User: The target is a bacterial VOC domain-containing protein: MTNRKYEYVASCNGHFEIALRVENFQEVDKTYQKLIDFGATSILEPTTEPWGQRTCYISDPEGNLVEIGSFNKD
The starting nanobody, numbered sequentially, is: QVQLVESGGGLVRPGGSLRLSCAASGSSLTILIGGWYRQAPGKQRELVARILIGGSANYADSVKGRFTISRDNAKNAVYLQMNSLKPEDTAVYYCNAIINRGNIRQYWGQGTQVTVSS

In silico complex, binder last:
């Protein structure tokens, strides 16, 4: 489990954005589905962005916005 | 009820500039992520620019260096400054936002037409 990294991005008004960086595009989709299965709410489904990142957004049960992303295709 | 209202579209000559505005109506809301998408006739909607709450922004390659997304948290507004406009920028531009108002939800504006033509 050494290939996952967490970042906190503080936001105004007591809400946090958490950036979860995963190893590759496949791990973005897998992590997204696992979090949904564990009760997270989907905000944006995994999408490959025009700047080359695979990204999704979920809301955890505590109300934080979580970005899951990777720039590595493989 | 949250509504996103776009303004600033119109007709402009190639090389011209337009500034799009998107205001979120409602009280006690926070825009977490703002964005602009566009859809040309016969094409799929595409993401043009996205701005995070901390101000970090990303752009599609086709608009880098010409477009700048910005935000004004006090006004609950997101902007798109479009410079050096080209005919291929002609599209309906949609504001998109992920907004916290007790729950986190995604919202879309109704769109504003941008036409770049001589």

Advisor: All structures and binding effects here are computed predictions, not measurements.

User: The first design swaps I98D, N100W and I104V in the nanobody's CDR3. I98 rests against target I43, L44 and Y57, N100 hydrogen-bonds to target H15, and I104 meets target I43 and L65. What happens?

Advisor: It scores below the start, which remains the working design. No reliable pose emerges. Aspartate may suit that hydrophobic patch poorly, though any of the swaps could be responsible.

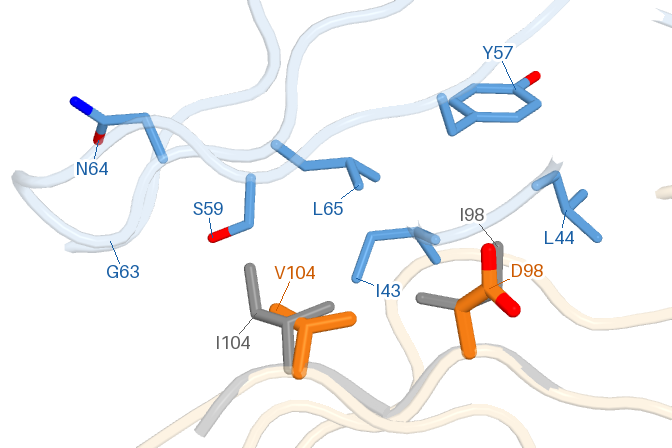
I104V and I98D near target I43, L44, Y57 and L65, with old side chains gray, new ones orange and target residues blue. Here and below, any dashes link polar atoms that lie close in one sampled model; the text follows the consensus of the predictions, so the two can differ.

User: What about L52W with I98Y? L52, in CDR2, grazes target E17, Y57 and E67, while I98 sits on the hydrophobic patch.

Advisor: The pair is expected to hurt and is dropped. The binder's placement becomes uncertain, perhaps because one or both rings are too bulky.

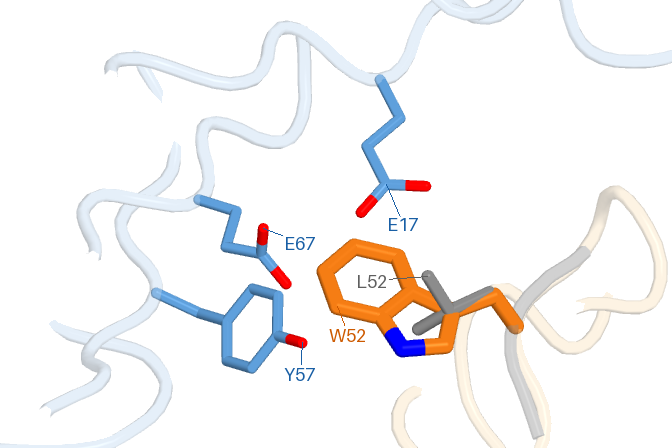
L52W beside target E17, Y57 and E67.

User: Next come I33V, Y59I and N100Y. CDR1's I33 leans on target Y57 and L65, CDR2's Y59 brushes target W51, and N100 bonds to target H15.

Advisor: This also scores below the start, without a dependable pose. Valine might leave a gap, or tyrosine might crowd target H15.

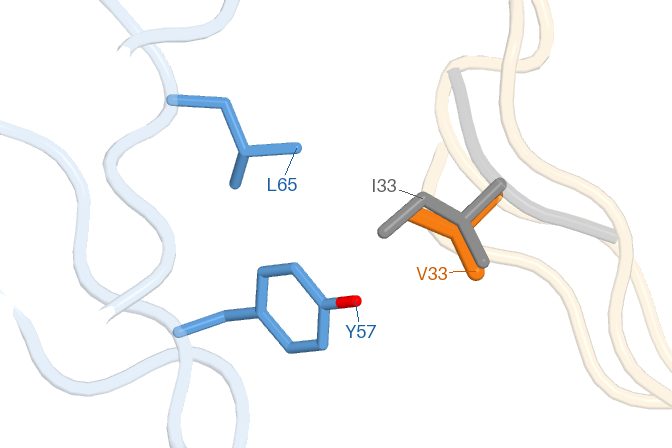
I33V with target Y57 and L65.

User: And S28T with L32M, in CDR1? S28 has no lasting target contact, and L32 touches target L65.

Advisor: These are expected to help, and they enter the working design. M32 keeps target L65 and reaches H15 and F16, while binder N73 meets target C12. T28 still makes no consistent contact, so methionine's flexible reach is the likelier cause, though it isn't isolated.

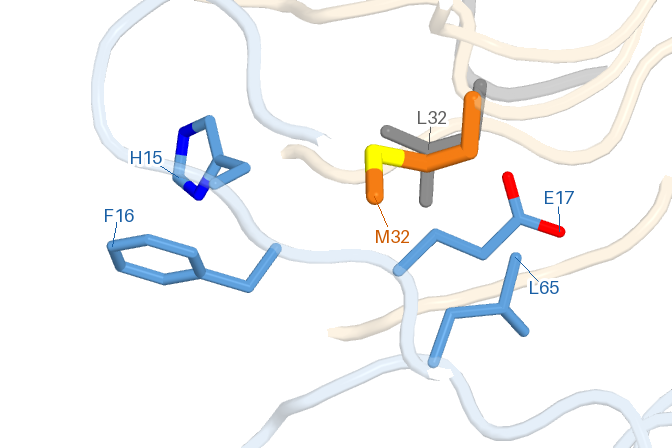
L32M among target H15, F16, E17 and L65.

User: How about L29V, R50E and Y59L? L29 and Y59 skim target N13 and W51, respectively. CDR2's R50 forms a salt bridge with target E49 and lies against W51.

Advisor: The result scores far below the working design, with no trustworthy pose. I suspect R50E, which replaces attraction to target E49 with repulsion.

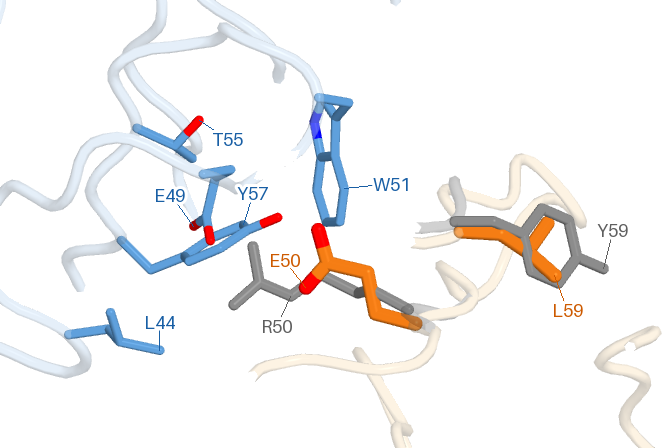
R50E and Y59L near target E49 and W51.

User: What does N58A do alone? N58, in CDR2, rests on target W51.

Advisor: It is expected to hurt, so N58 stays. Alanine still touches target W51 but probably covers less of the ring.

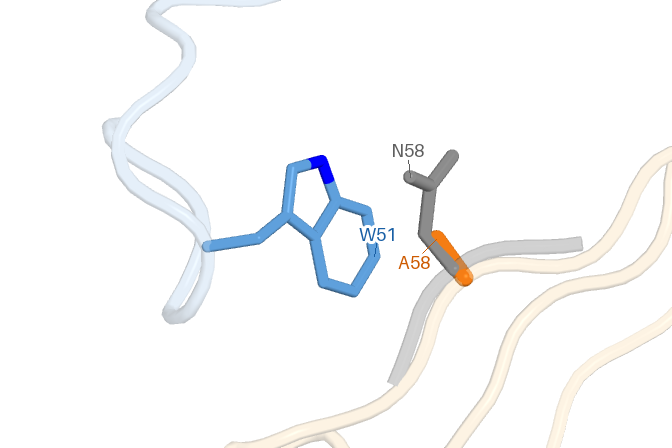
N58A next to target W51.

User: Suppose the swaps are R50V and N58T. Both original residues contact target W51, and R50 pairs with target E49.

Advisor: That design falls far below the working one and has no settled placement. Valine cannot make the salt bridge, and short, branched side chains may fit the tryptophan poorly.

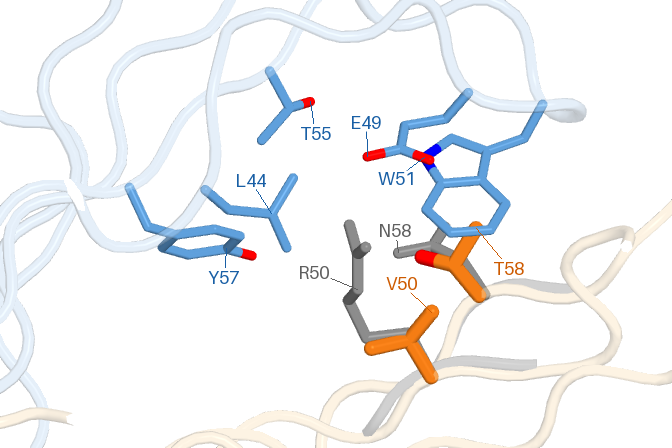
R50V and N58T near target E49 and W51.

User: What about L29Y, where CDR1's leucine only grazes target N13?

Advisor: It scores about level and isn't kept. Binder T30 gains a hydrogen bond to target H15, but Y29 finds no stable partner, suggesting this side chain matters little.

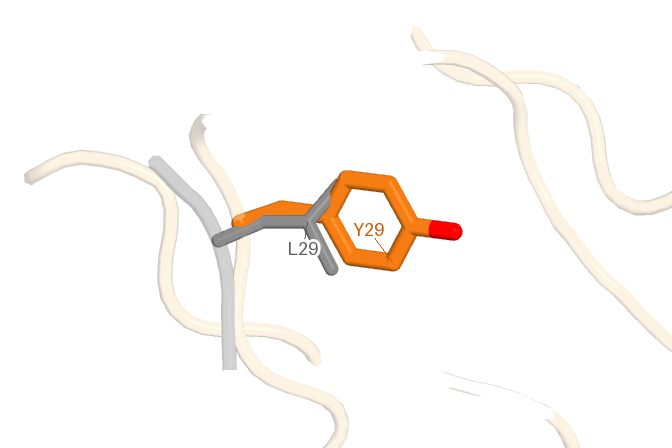
L29Y, with no target residue close enough to show.

User: Now take M32L, I53R and Q106E. M32 touches target H15, F16 and L65, CDR2's I53 meets target S11 and C12, and CDR3's Q106 hydrogen-bonds to the backbone of target I43.

Advisor: Together they are expected to hurt badly, leaving the pose unresolved. Leucine gives up methionine's reach, and glutamate cannot donate a hydrogen bond as glutamine does, but the blame can't be assigned.

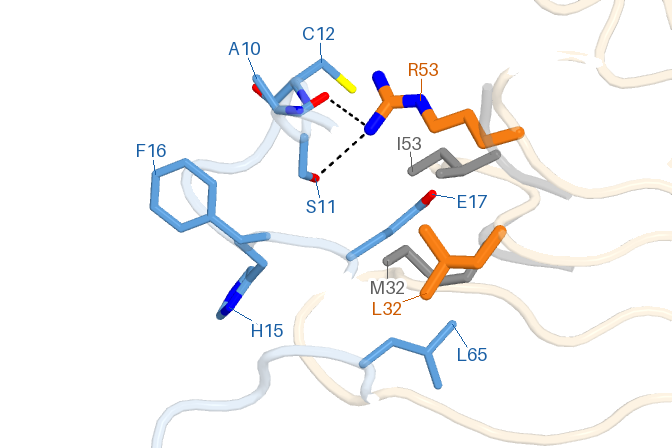
I53R and M32L near target S11, C12, H15 and L65.

User: And M32V alone, at that same contact with target H15, F16 and L65?

Advisor: Valine scores far below methionine, and no convincing pose is found. It is probably too short for a site that accepts both leucine and methionine.

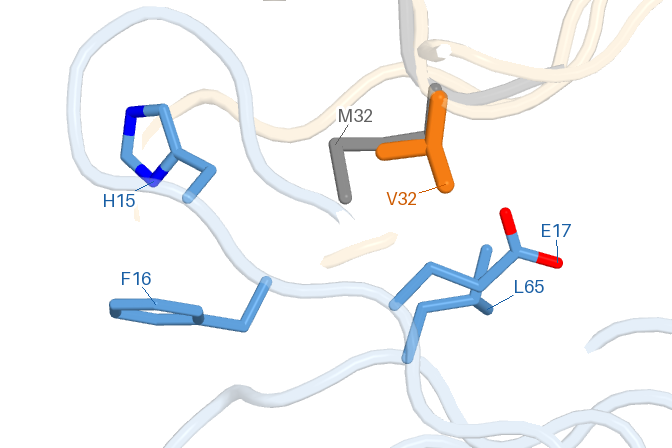
M32V facing target H15, F16 and L65.

User: How does N100D fare? The asparagine lies against target H15 and hydrogen-bonds to it.

Advisor: It scores above the working design and is carried forward. D100 contacts and hydrogen-bonds to target S11, N13 and H15, so a compact acceptor seems to suit this polar loop. Binder T30 moves from target N13 to S11 and the C12 backbone, M32 trades target H15 for E17, and I53 leaves target S11.

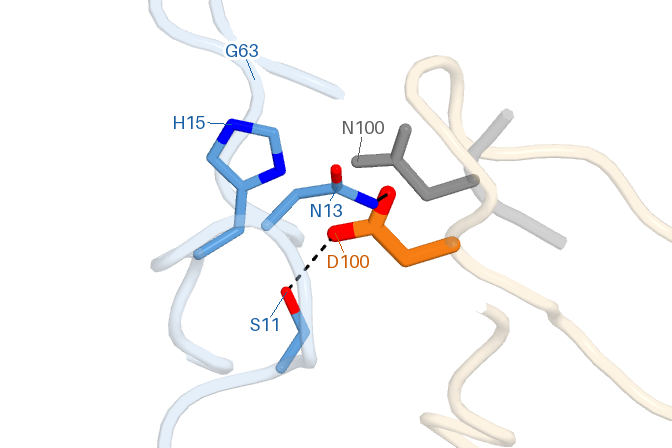
N100D with target S11, N13 and H15.

User: What about L52K? The leucine makes only glancing contact with target E17 and Y57.

Advisor: The swap is expected to help and joins the working design. K52 forms salt bridges with target E17 and E67, which apparently outweigh the nearby positive charge of target R21.

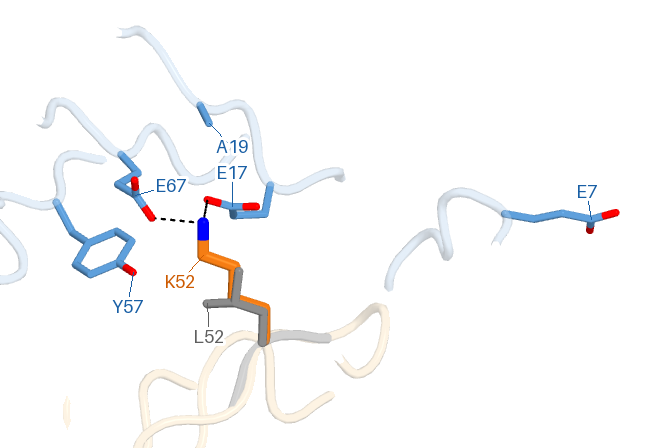
L52K near target E17, Y57 and E67.

User: Then I53L with I98R? I53 now touches target V9, and I98 nestles against target I43, Y57 and L65.

Advisor: This scores far below the working design, with no credible pose. Burying arginine in a hydrophobic patch is the likelier problem, although I98 is never swapped alone.

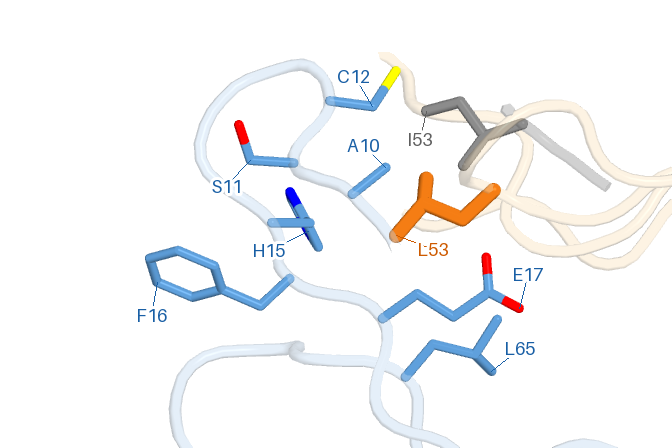
I53L near target A10, S11 and C12.

User: Consider Y59I with G102Y. Y59 brushes target W51, and CDR3's G102 skims target N13 and H15.

Advisor: These are expected to hurt and are left out. I59 still grazes target W51, while Y102 only brushes target E62 and G63. The pose shifts: binder T30 trades target S11 and C12 for N13, M32 trades target F16 for I43, and R50 gains target Y57. Replacing flexible glycine may disturb the loop.

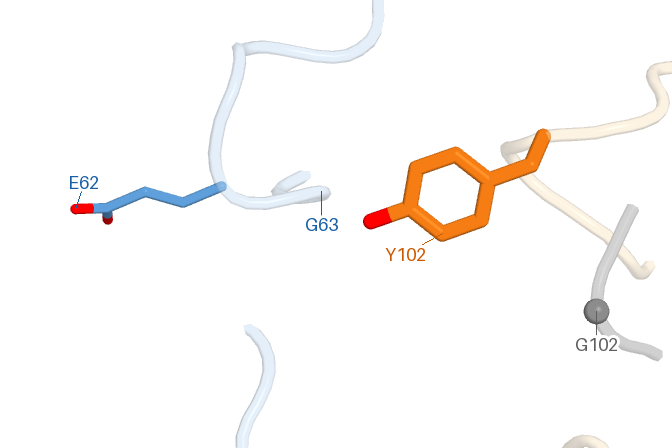
G102Y beside target E62 and G63.

User: And K52I with Q106E? K52 pairs with target E17 and E67, and Q106 bonds to the backbone of target I43.

Advisor: A large drop below the working design follows, and the placement is unclear. Isoleucine forfeits the salt bridges, but the similar leucine gave a pose here, so Q106E may contribute too.

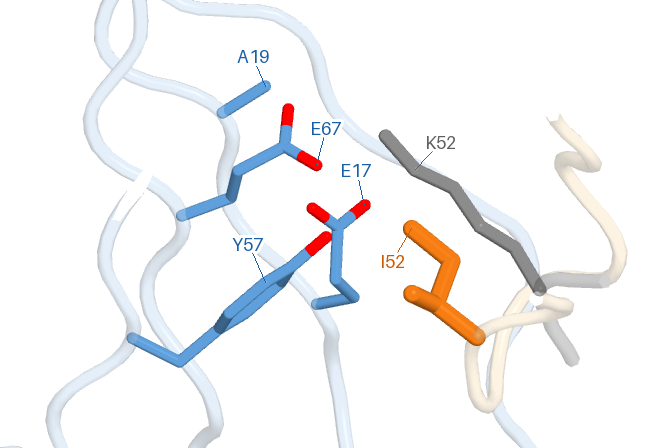
K52I near target E17, Y57 and E67.

User: What does R50L do by itself, given arginine's contacts with target E49 and W51?

Advisor: It is expected to hurt, so R50 remains. Leucine keeps the contact with target W51 but loses the salt bridge, suggesting the charge matters beyond the packing.

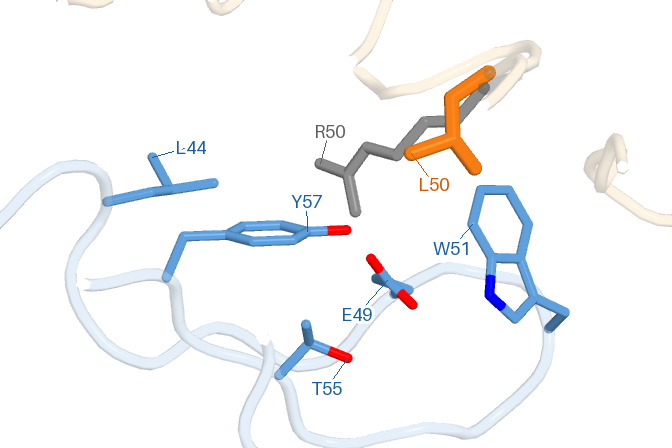
R50L with target E49 and W51.

User: How about I53R, R101A and Q106M? I53 touches target V9, CDR3's R101 grazes target N13, and Q106 bonds to the backbone of target I43.

Advisor: This scores above the working design and replaces it. R53 keeps target V9 and hydrogen-bonds to the V9 and A10 backbone, M106 settles against target L44, and A101 still only grazes target N13. The backbones of binder T28 and D100 gain hydrogen bonds to target N13, while M32 loses target E17. No swap is isolated, but I53R's earlier setback may have come from its companions.

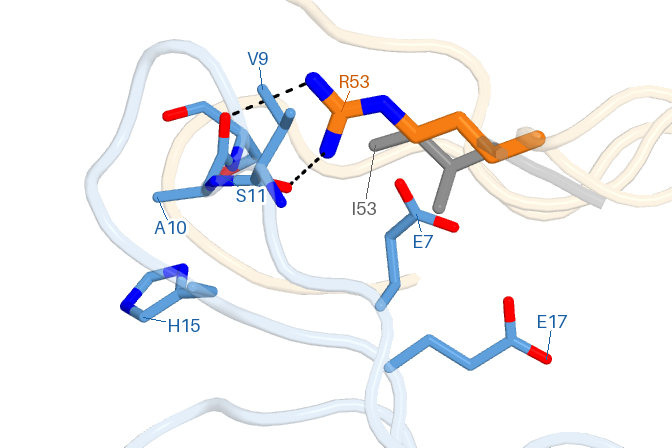
I53R near target V9 and A10.

User: Which design is best overall?

Advisor: That one, which scores far above the start and has a confidently predicted interface. It carries S28T, L32M, L52K, I53R, N100D, R101A and Q106M.

Its sequence is: QVQLVESGGGLVRPGGSLRLSCAASGSTLTIMIGGWYRQAPGKQRELVARIKRGGSANYADSVKGRFTISRDNAKNAVYLQMNSLKPEDTAVYYCNAIIDAGNIRMYWGQGTQVTVSS

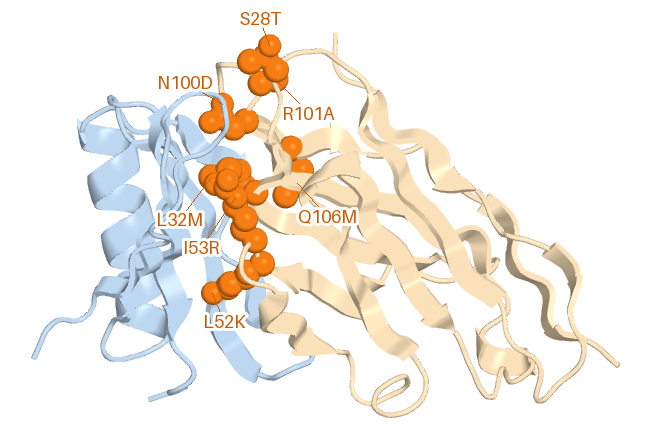
The final complex, with the target pale blue, the binder pale orange and changed side chains as orange spheres.

User: What does this target want from a binder?

Advisor: The predictions favor hydrophobic side chains over the target's I43, L44, Y57 and L65 patch, supplied by binder M32, I33, I98, I104 and M106. They favor positive charge facing its glutamates, with binder R50 at target E49 and K52 at target E67. Binder L47, R50, N58 and A60 cover target P50 and W51. The target loop from V9 to H15 suits hydrogen-bonding partners: binder D100, R53, T30 and the T28 backbone.

The predictions argue against shortening binder position 32 to valine, trimming N58 to alanine or removing R50's charge. With less certainty, because these swaps come only in combinations, they also disfavor charged or aromatic residues at 98, large rings at 100 or 102, and glutamate at 106.